Q: The target is ModE from Nitrosomonadales, or a domain of it: MRTSARNMLKGSVESIAIGAVNSEVTLRLGNGVLIYSIITNESVTSLGLAPGREATALIKSSWVILTAADEKIVTSARNRLCGVVTKIDRGAVNAEVVMDLGYDTSFTAIITNESLAMLKLVVGSPACALVKASHVILAIEK

The starting design is a 72-residue minibinder: SAALERERGAVLRNMVRLPRQLEFFLERGADADEEEKREHIAWFARRRAQYEAHLPDVERRMAEWAAAGGSQ

Here is the predicted structure of the unmutated complex.
């Protein structure tokens, strides 16, 4: 599977909570981490999603909000993925931050250099990624 | 199940990896003040506890699978 999404997290559907027009799909990664995605009911049907089906979560690195790991906030973002920063690649305006989420899972965020400085992140820092469930795209391999 | 076996393997590998990540932070994070260092050390300790708690949970789910007539 080839996409510009920097985060491609393979797992299996654990559950589907069906709403009036949208469903929340819970994906269990091979490491036991849960990922939540909100998609249309039509997409659930067209992708053939059901408990036990394999799917890949696609998360664009620019849609990720990073926080310091010790930040004590509660948010409406259903996904809070915490790990250890393993790489910081600074560009002119933005930095690419790579985290080890544990369980053989890497996660990439692109944030502004200003945000990087404000968060005081360095390689080795623990950090958390916030991702809205509606920003998690589910894909199936044919 | 093969998925539960893979999950167990990942937990075990991360229990080995985490102390090395803390060691790296302590070597490379020298610019952090003492309070920040304590908070990061506490974070690593909580993360380790999560892995330690996760392992028996995976093993319990494997036993439940076997009791329900499943197979490895």
């Amino acid at each position: 599977m080839r996409t510009s999404a920097r985060n491609m997290l393979k797992g299996s559907v654990e559950s589907i909570a069906i709403g009036a027009v949208n469903s929340e799909v819970t994906l269990r990664l091979g490491n036991g981490v849960l990922i939540y995605s909100i998609i249309t009911n039509e997409s659930v049907t067209s992708l053939g999603l059901a408990p036990g089906r394999e799917a890949t979560a696609l998360i664009k690195s620019s849609w990720v909000i990073l926080t310091a790991a010790d930040e004590k906030i509660v948010t409406s973002a259903r996904n809070r993925l915490c790990g250890v920063v393993t790489k910081i690649d600074r560009g002119a305006v933005n930095a690419e931050v790579v985290m080890d989420l544990g369980y053989d899972t890497s996660f990439t965020a692109i944030i502004t250099n200003e945000s990087l400085a404000m968060l005081k992140l360095v390689v080795g820092s623990p950090a958390c990624a916030l991702v809205k469930a509606s920003h998690v795209i589910l894909a199936i391999e044919k | 199940s093969a998925a539960l076996e893979r999950e167990r393997g990942a937990v075990l590998r991360n229990m080995v990896r985490l102390p090395r990540q803390l060691e790296f932070f302590l070597e490379r994070g020298a610019d952090a003040d003492e309070e920040e260092k304590r908070e990061h050390i506490a974070w690593f300790a909580r993360r380790r506890a999560q892995y330690e708690a996760h392992l028996p949970d995976v093993e319990r789910r494997m036993a439940e699978w076997a009791a329900a007539g499943g197979s490895q």

Where do they meet?

A: Two binder helices lie across the target's strands and loops. The target offers a largely nonpolar patch around V84 and P126, the ring of Y103, and acidic D70, D100 and D104. All structures and effects on binding here are computed predictions, not measurements.

Q: Is binding stronger or weaker with E39->Y in the binder's second helix?

A: Weaker, by prediction. E39 sits near the like charge of target D70, so removing the acid looks sensible, yet the tyrosine design has no reliable pose. The contacts don't explain why.

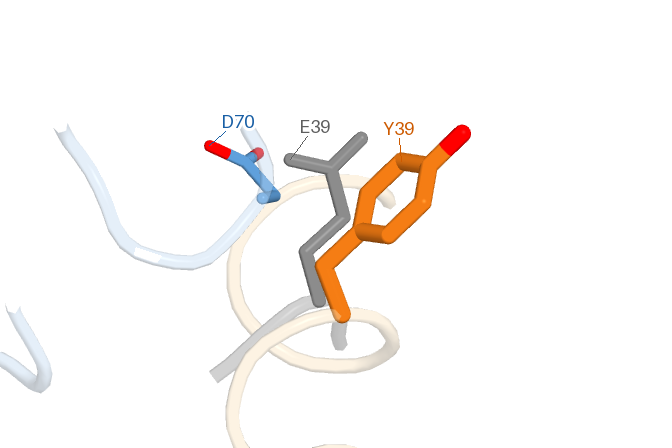
E39->Y beside target D70, with the old side chain gray, the new one orange and target residues blue. Dashes in these pictures mark polar contacts in a single prediction; the text counts only contacts that most of the models share.

Q: Do R13->H, F24->W and F44->V make the starting design stick better?

A: No, predicted binding worsens. Originally, binder R13 forms a salt bridge with target D104, while F24 and F44 rest against target V123 and V84. The new design cannot be placed with confidence; lost charge pairing or altered nonpolar fit could be responsible.

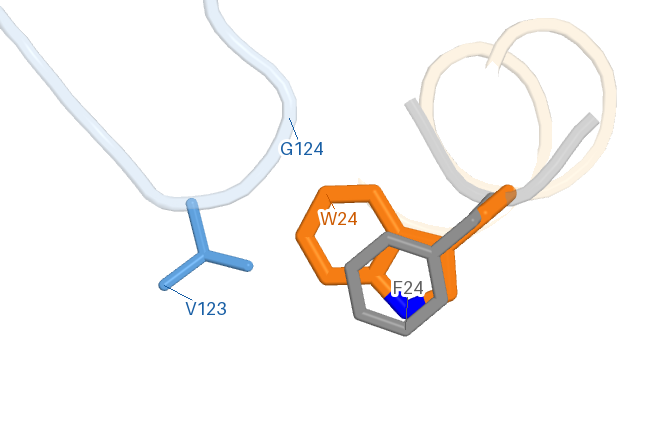
F24->W near target V123 and G124, overlaid on the earlier design's pose.

Q: Tell me whether R17->M, F44->A and R61->V affect binding.

A: They seem to: modelled binding weakens, and the pose is uncertain. Removing binder R61 may ease repulsion from target R28, but the other edits give up a salt bridge to target D104 and the ring covering target V84. The start remains the best design so far.

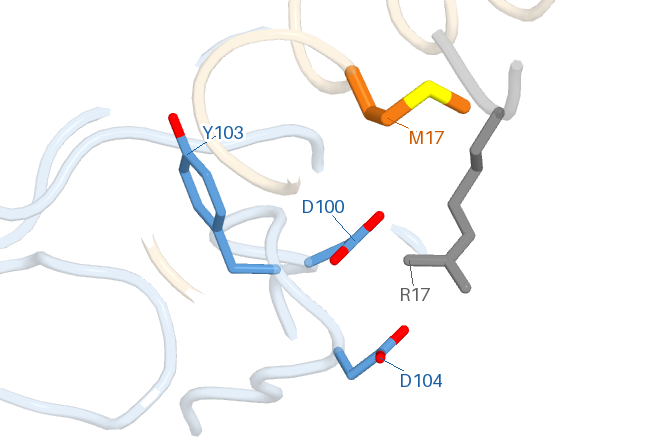
R17->M near target D100, Y103 and D104, overlaid on the earlier design's pose.

Q: Stronger or weaker with A10->R and E39->S?

A: Neither; the prediction is about equal, so these edits are dropped. Binder position 10 keeps touching target Y103 and trades target N31 for D104. S39 replaces repulsion from target D70 with a hydrogen bond. However, binder N14 stops packing against target Y103, perhaps offsetting any gain.

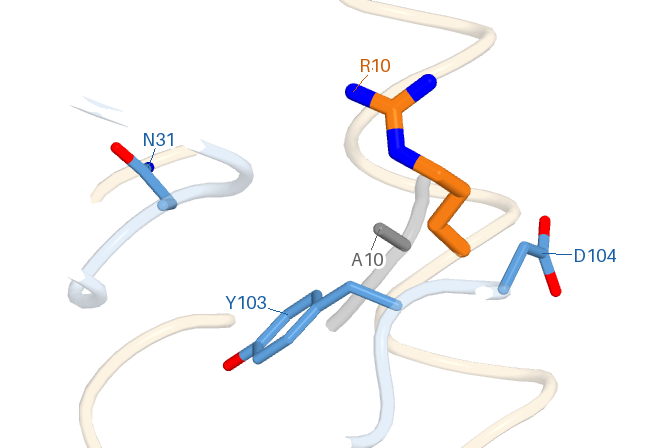
A10->R with target N31, Y103 and D104.

Q: Does N14->S, in the first helix, make the binder stick better?

A: Yes, predicted binding improves greatly, making this the best design so far. Serine keeps the hydrogen bond to the backbone of target Y103 while shedding asparagine's packing against G102 and Y103. The smaller residue may let the helices settle better: binder F25 now reaches target P126, binder H40 reaches target D70, and binder R61 is no longer close to target R28.

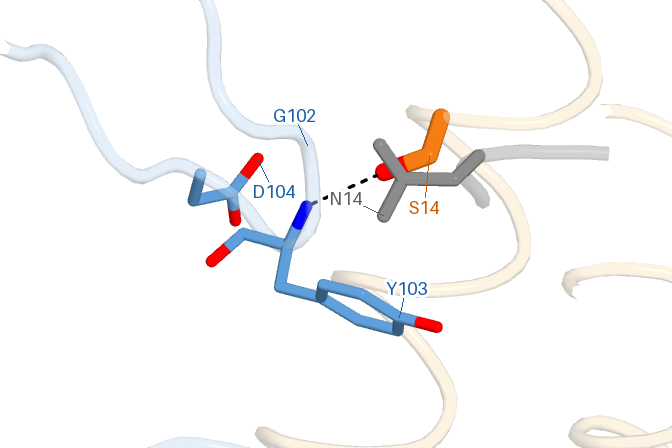
N14->S with target G102, Y103 and D104.

Q: With S14 carried forward, does E7->V affect binding?

A: It seems to: predicted binding weakens sharply. E7, early in the first helix, lies against target N31, and valine leaves no dependable pose. Valine may suit this polar spot or the helix poorly, but one contact hardly explains so large a loss.

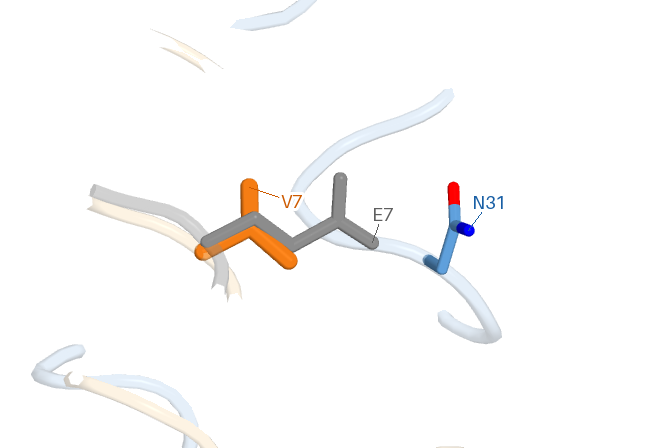
E7->V near target N31, overlaid on the earlier design's pose.

Q: Which word fits W43->D, stronger or weaker?

A: Far weaker, as computed. From the second helix, W43 spans target A69, C82, G83, V84 and P126. Aspartate yields no trustworthy pose, probably because a small charged group cannot cover that broad, mostly nonpolar surface.

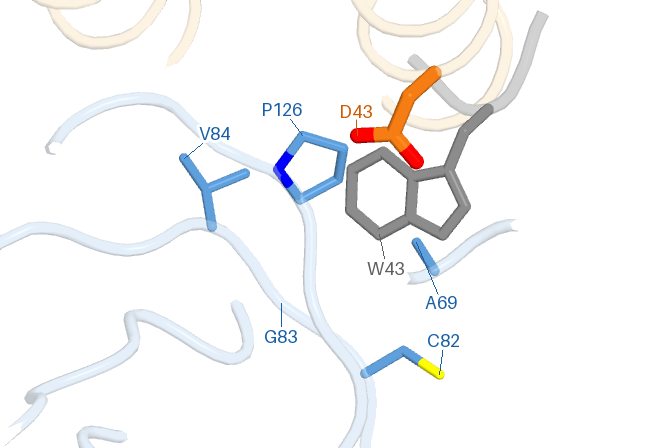
W43->D with target A69, C82, G83, V84 and P126.

Q: Do E7->H and H40->Y improve the hold?

A: No, binding is expected to worsen. Binder position 7 shifts from target N31 to Y103, while Y40 touches target D70 and P126 as histidine does. Binder F25 loses target P126, suggesting a disturbed fit, though neither edit can be singled out.

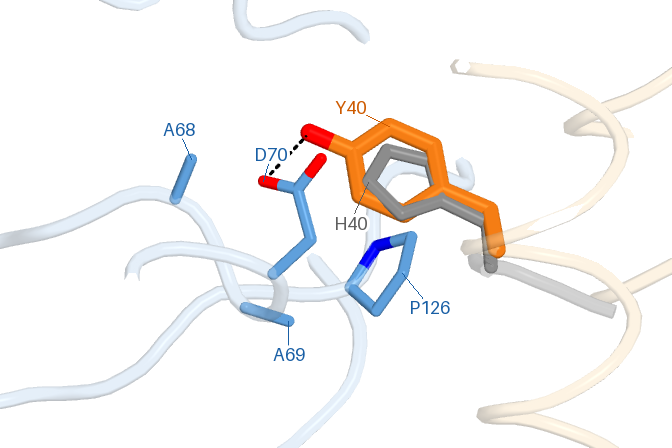
H40->Y with target A68, A69, D70 and P126.

Q: Tell me whether V16->P and Y51->L affect binding.

A: Apparently so: modelled binding weakens. Binder position 16 has no consistent target contact either way, but proline can distort a helix. L51 still meets target Y103, though without an aromatic ring. Elsewhere, binder F25 and H40 lose target P126 and D70, respectively.

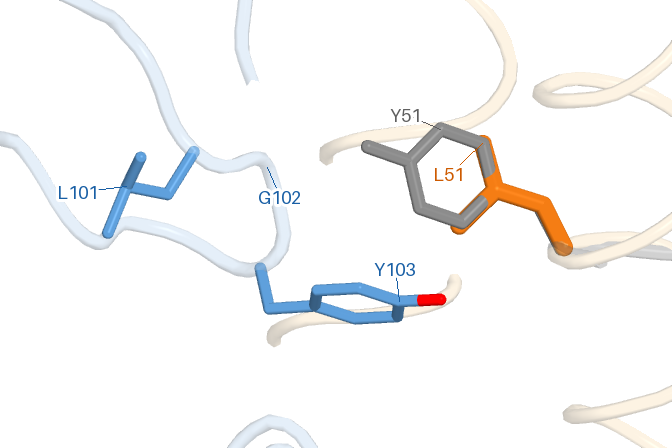
Y51->L with target L101, G102 and Y103.

Q: Stronger or weaker with E7->N, R17->Y and H54->L?

A: Much weaker in the prediction, with no clear pose. In the best design so far, E7 touches target N31, R17 pairs with target D100 and D104, and H54 touches target N31 and hydrogen-bonds to target Y103. Tyrosine lacks the charge and leucine the hydrogen-bonding side chain, so several losses may add up.

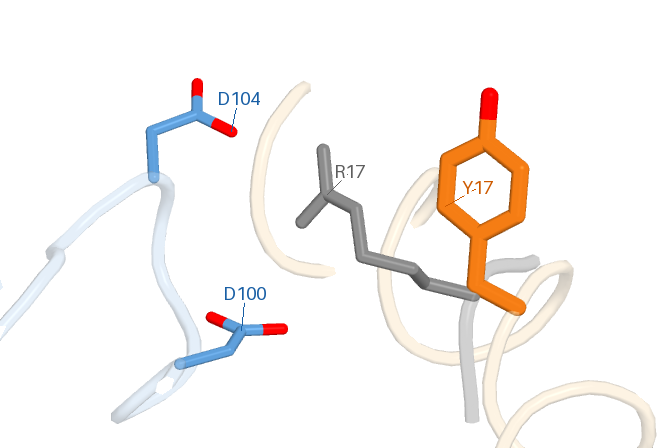
R17->Y near target D100 and D104, overlaid on the earlier design's pose.

Q: Do F25->Y and F44->P make the binder stick better?

A: No, predicted binding is far worse. Beforehand, binder F25 lies along target G124, S125 and P126, and binder F44 covers target V84 and P126. Afterwards the placement is unreliable. Proline within the second helix is the likelier culprit, since it removes both a ring and a backbone hydrogen bond.

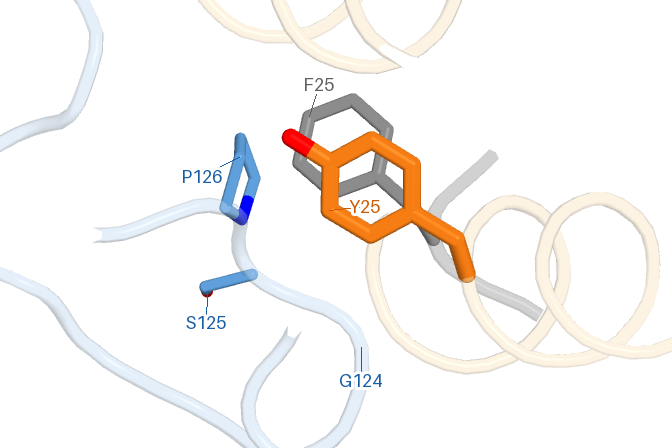
F25->Y with target G124, S125 and P126.

Q: Do Q21->M, F24->L and E39->Q have any effect?

A: They seem to: computed binding weakens. M21 keeps contact with target V84 but loses glutamine's hydrogen bond to target D100. L24 keeps target V123 but loses G124, and Q39 still touches target D70. Binder F25 also slips off target S125 and P126. The design with only N14->S stays ahead.

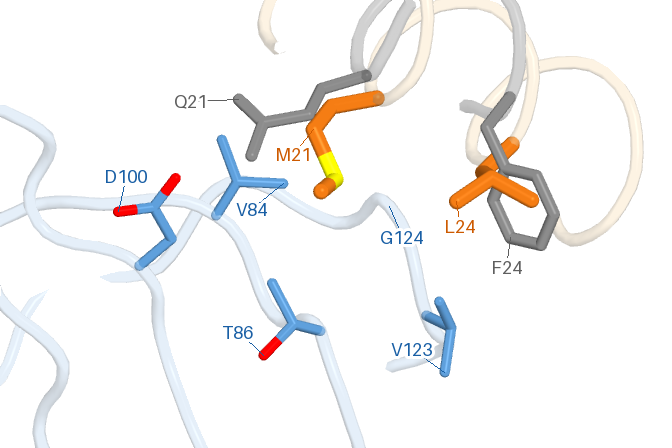
Q21->M and F24->L with target V84, T86, D100, V123 and G124.

Q: Stronger or weaker with Q21->Y and F25->Y?

A: Stronger, by prediction, and both first-helix edits join the best design so far. Y21 retains the contact with target V84 and the hydrogen bond to D100, adding packing against T86 and D100. Y25 touches target G124 and P126 but no longer S125. Binder R28 gains target V122 and binder Q50 hydrogen-bonds to target Y103, although binder R17 loses its bridge to target D100. Tyrosine's ring and hydroxyl plausibly suit this mixed surface, but the credit belongs to the pair.

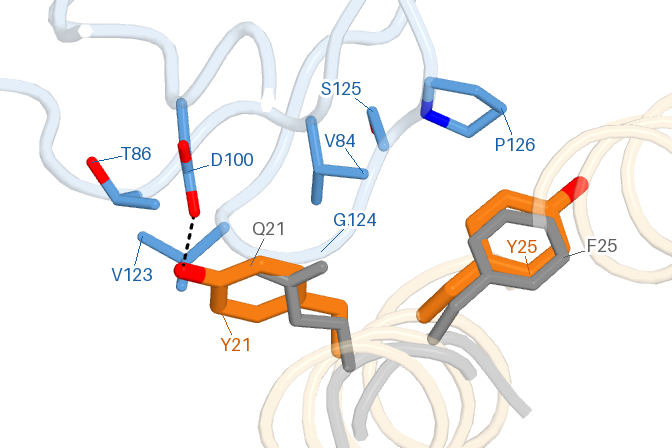
Q21->Y and F25->Y with target V84, T86, D100 and V123 through P126.

Q: Does that design stick better with A10->M and Y21->Q?

A: No, predicted binding stays roughly where it is, and neither edit is kept. M10 reaches beyond target Y103 to G30, N31 and D104. Q21 packs less widely but still hydrogen-bonds to target D100, which regains its bridge with binder R17. Either these gains compensate, or the ring at position 21 matters little.

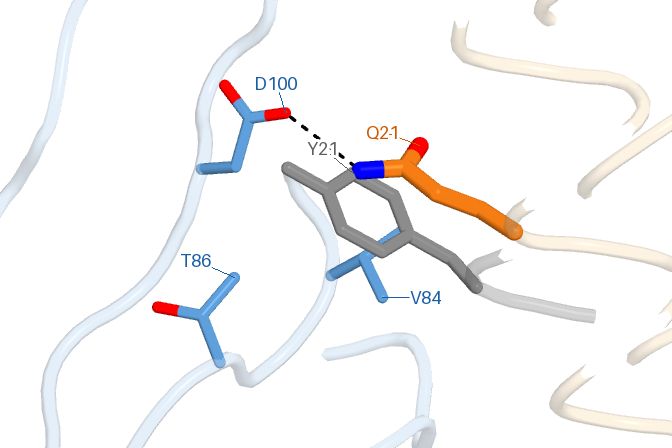
Y21->Q with target V84, T86 and D100.

Q: Tell me whether F24->T, R28->N and A32->D affect binding.

A: They seem to: modelled binding improves, and all three are carried forward. Late in the first helix, T24 touches target G124 as well as V123. N28 keeps target V122 and adds a hydrogen bond to the backbone of V123. Binder loop position 32 only grazes target K120, before and after. Binder Y25 loses target P126, while binder E36 is no longer near the like charge of target D70. Shorter side chains may fit this edge better, though no edit is isolated.

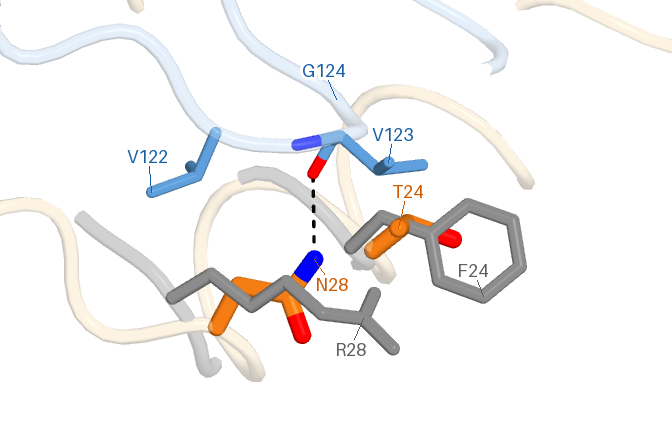
R28->N and F24->T with target V122, V123 and G124.

Q: Stronger or weaker with E7->L, Y25->V and H40->Y?

A: Far weaker, as predicted, with no convincing pose. Before these edits, E7 just brushes target N31, Y25 rests on target G124, and H40 meets target D70 and P126. Losing the ring at position 25 may hurt, but positions 7 and 40 are also changed in other weakened designs.

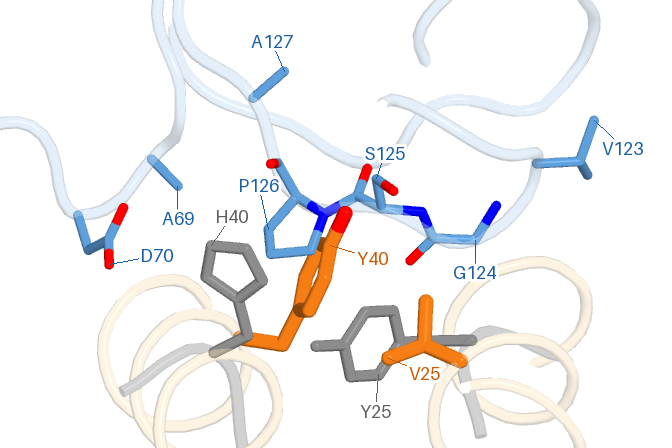
H40->Y and Y25->V near target A69, D70 and V123 through A127, overlaid on the earlier design's pose.

Q: Which design is best overall?

A: The one carrying N14->S, Q21->Y, F24->T, F25->Y, R28->N and A32->D. It has a confidently modelled interface and is predicted to bind far better than the start: SAALERERGAVLRSMVRLPRYLETYLENGADDDEEEKREHIAWFARRRAQYEAHLPDVERRMAEWAAAGGSQ

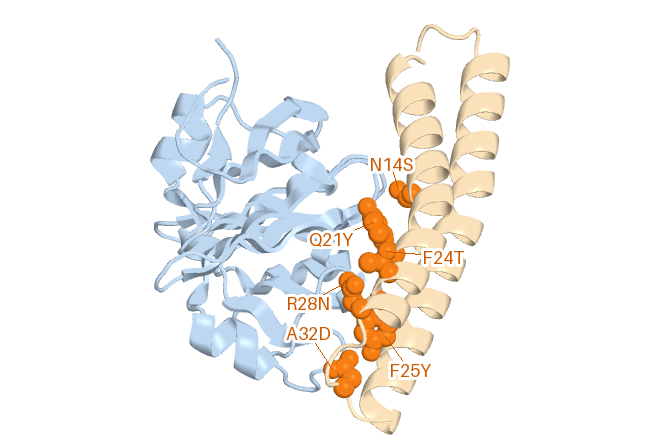
The final complex, with the target pale blue, the binder pale orange and side chains that differ from the start as orange spheres.

Q: What does this target want from a binder?

A: The predictions favor large aromatics at binder positions 43 and 44, over target V84 and P126. Around target Y103, they favor a small hydrogen-bonding serine at binder position 14, the clearest single gain, with binder Y51 and H54 alongside. Binder R13 and R17 supply positive charge for target D104. On the evidence of combined edits, they also favor a hydrogen-bond partner for target D100 at position 21, tyrosine at 25, and compact polar residues at 24 and 28 beside target V122 through G124.

They disfavor aspartate at binder position 43 and valine at 7. Designs that put proline in a helix, replace F44 or H40, or remove R13 or R17 also fare worse in the predictions, though always with other edits present. Removing an apparent charge clash, as at binder E39, is not enough by itself.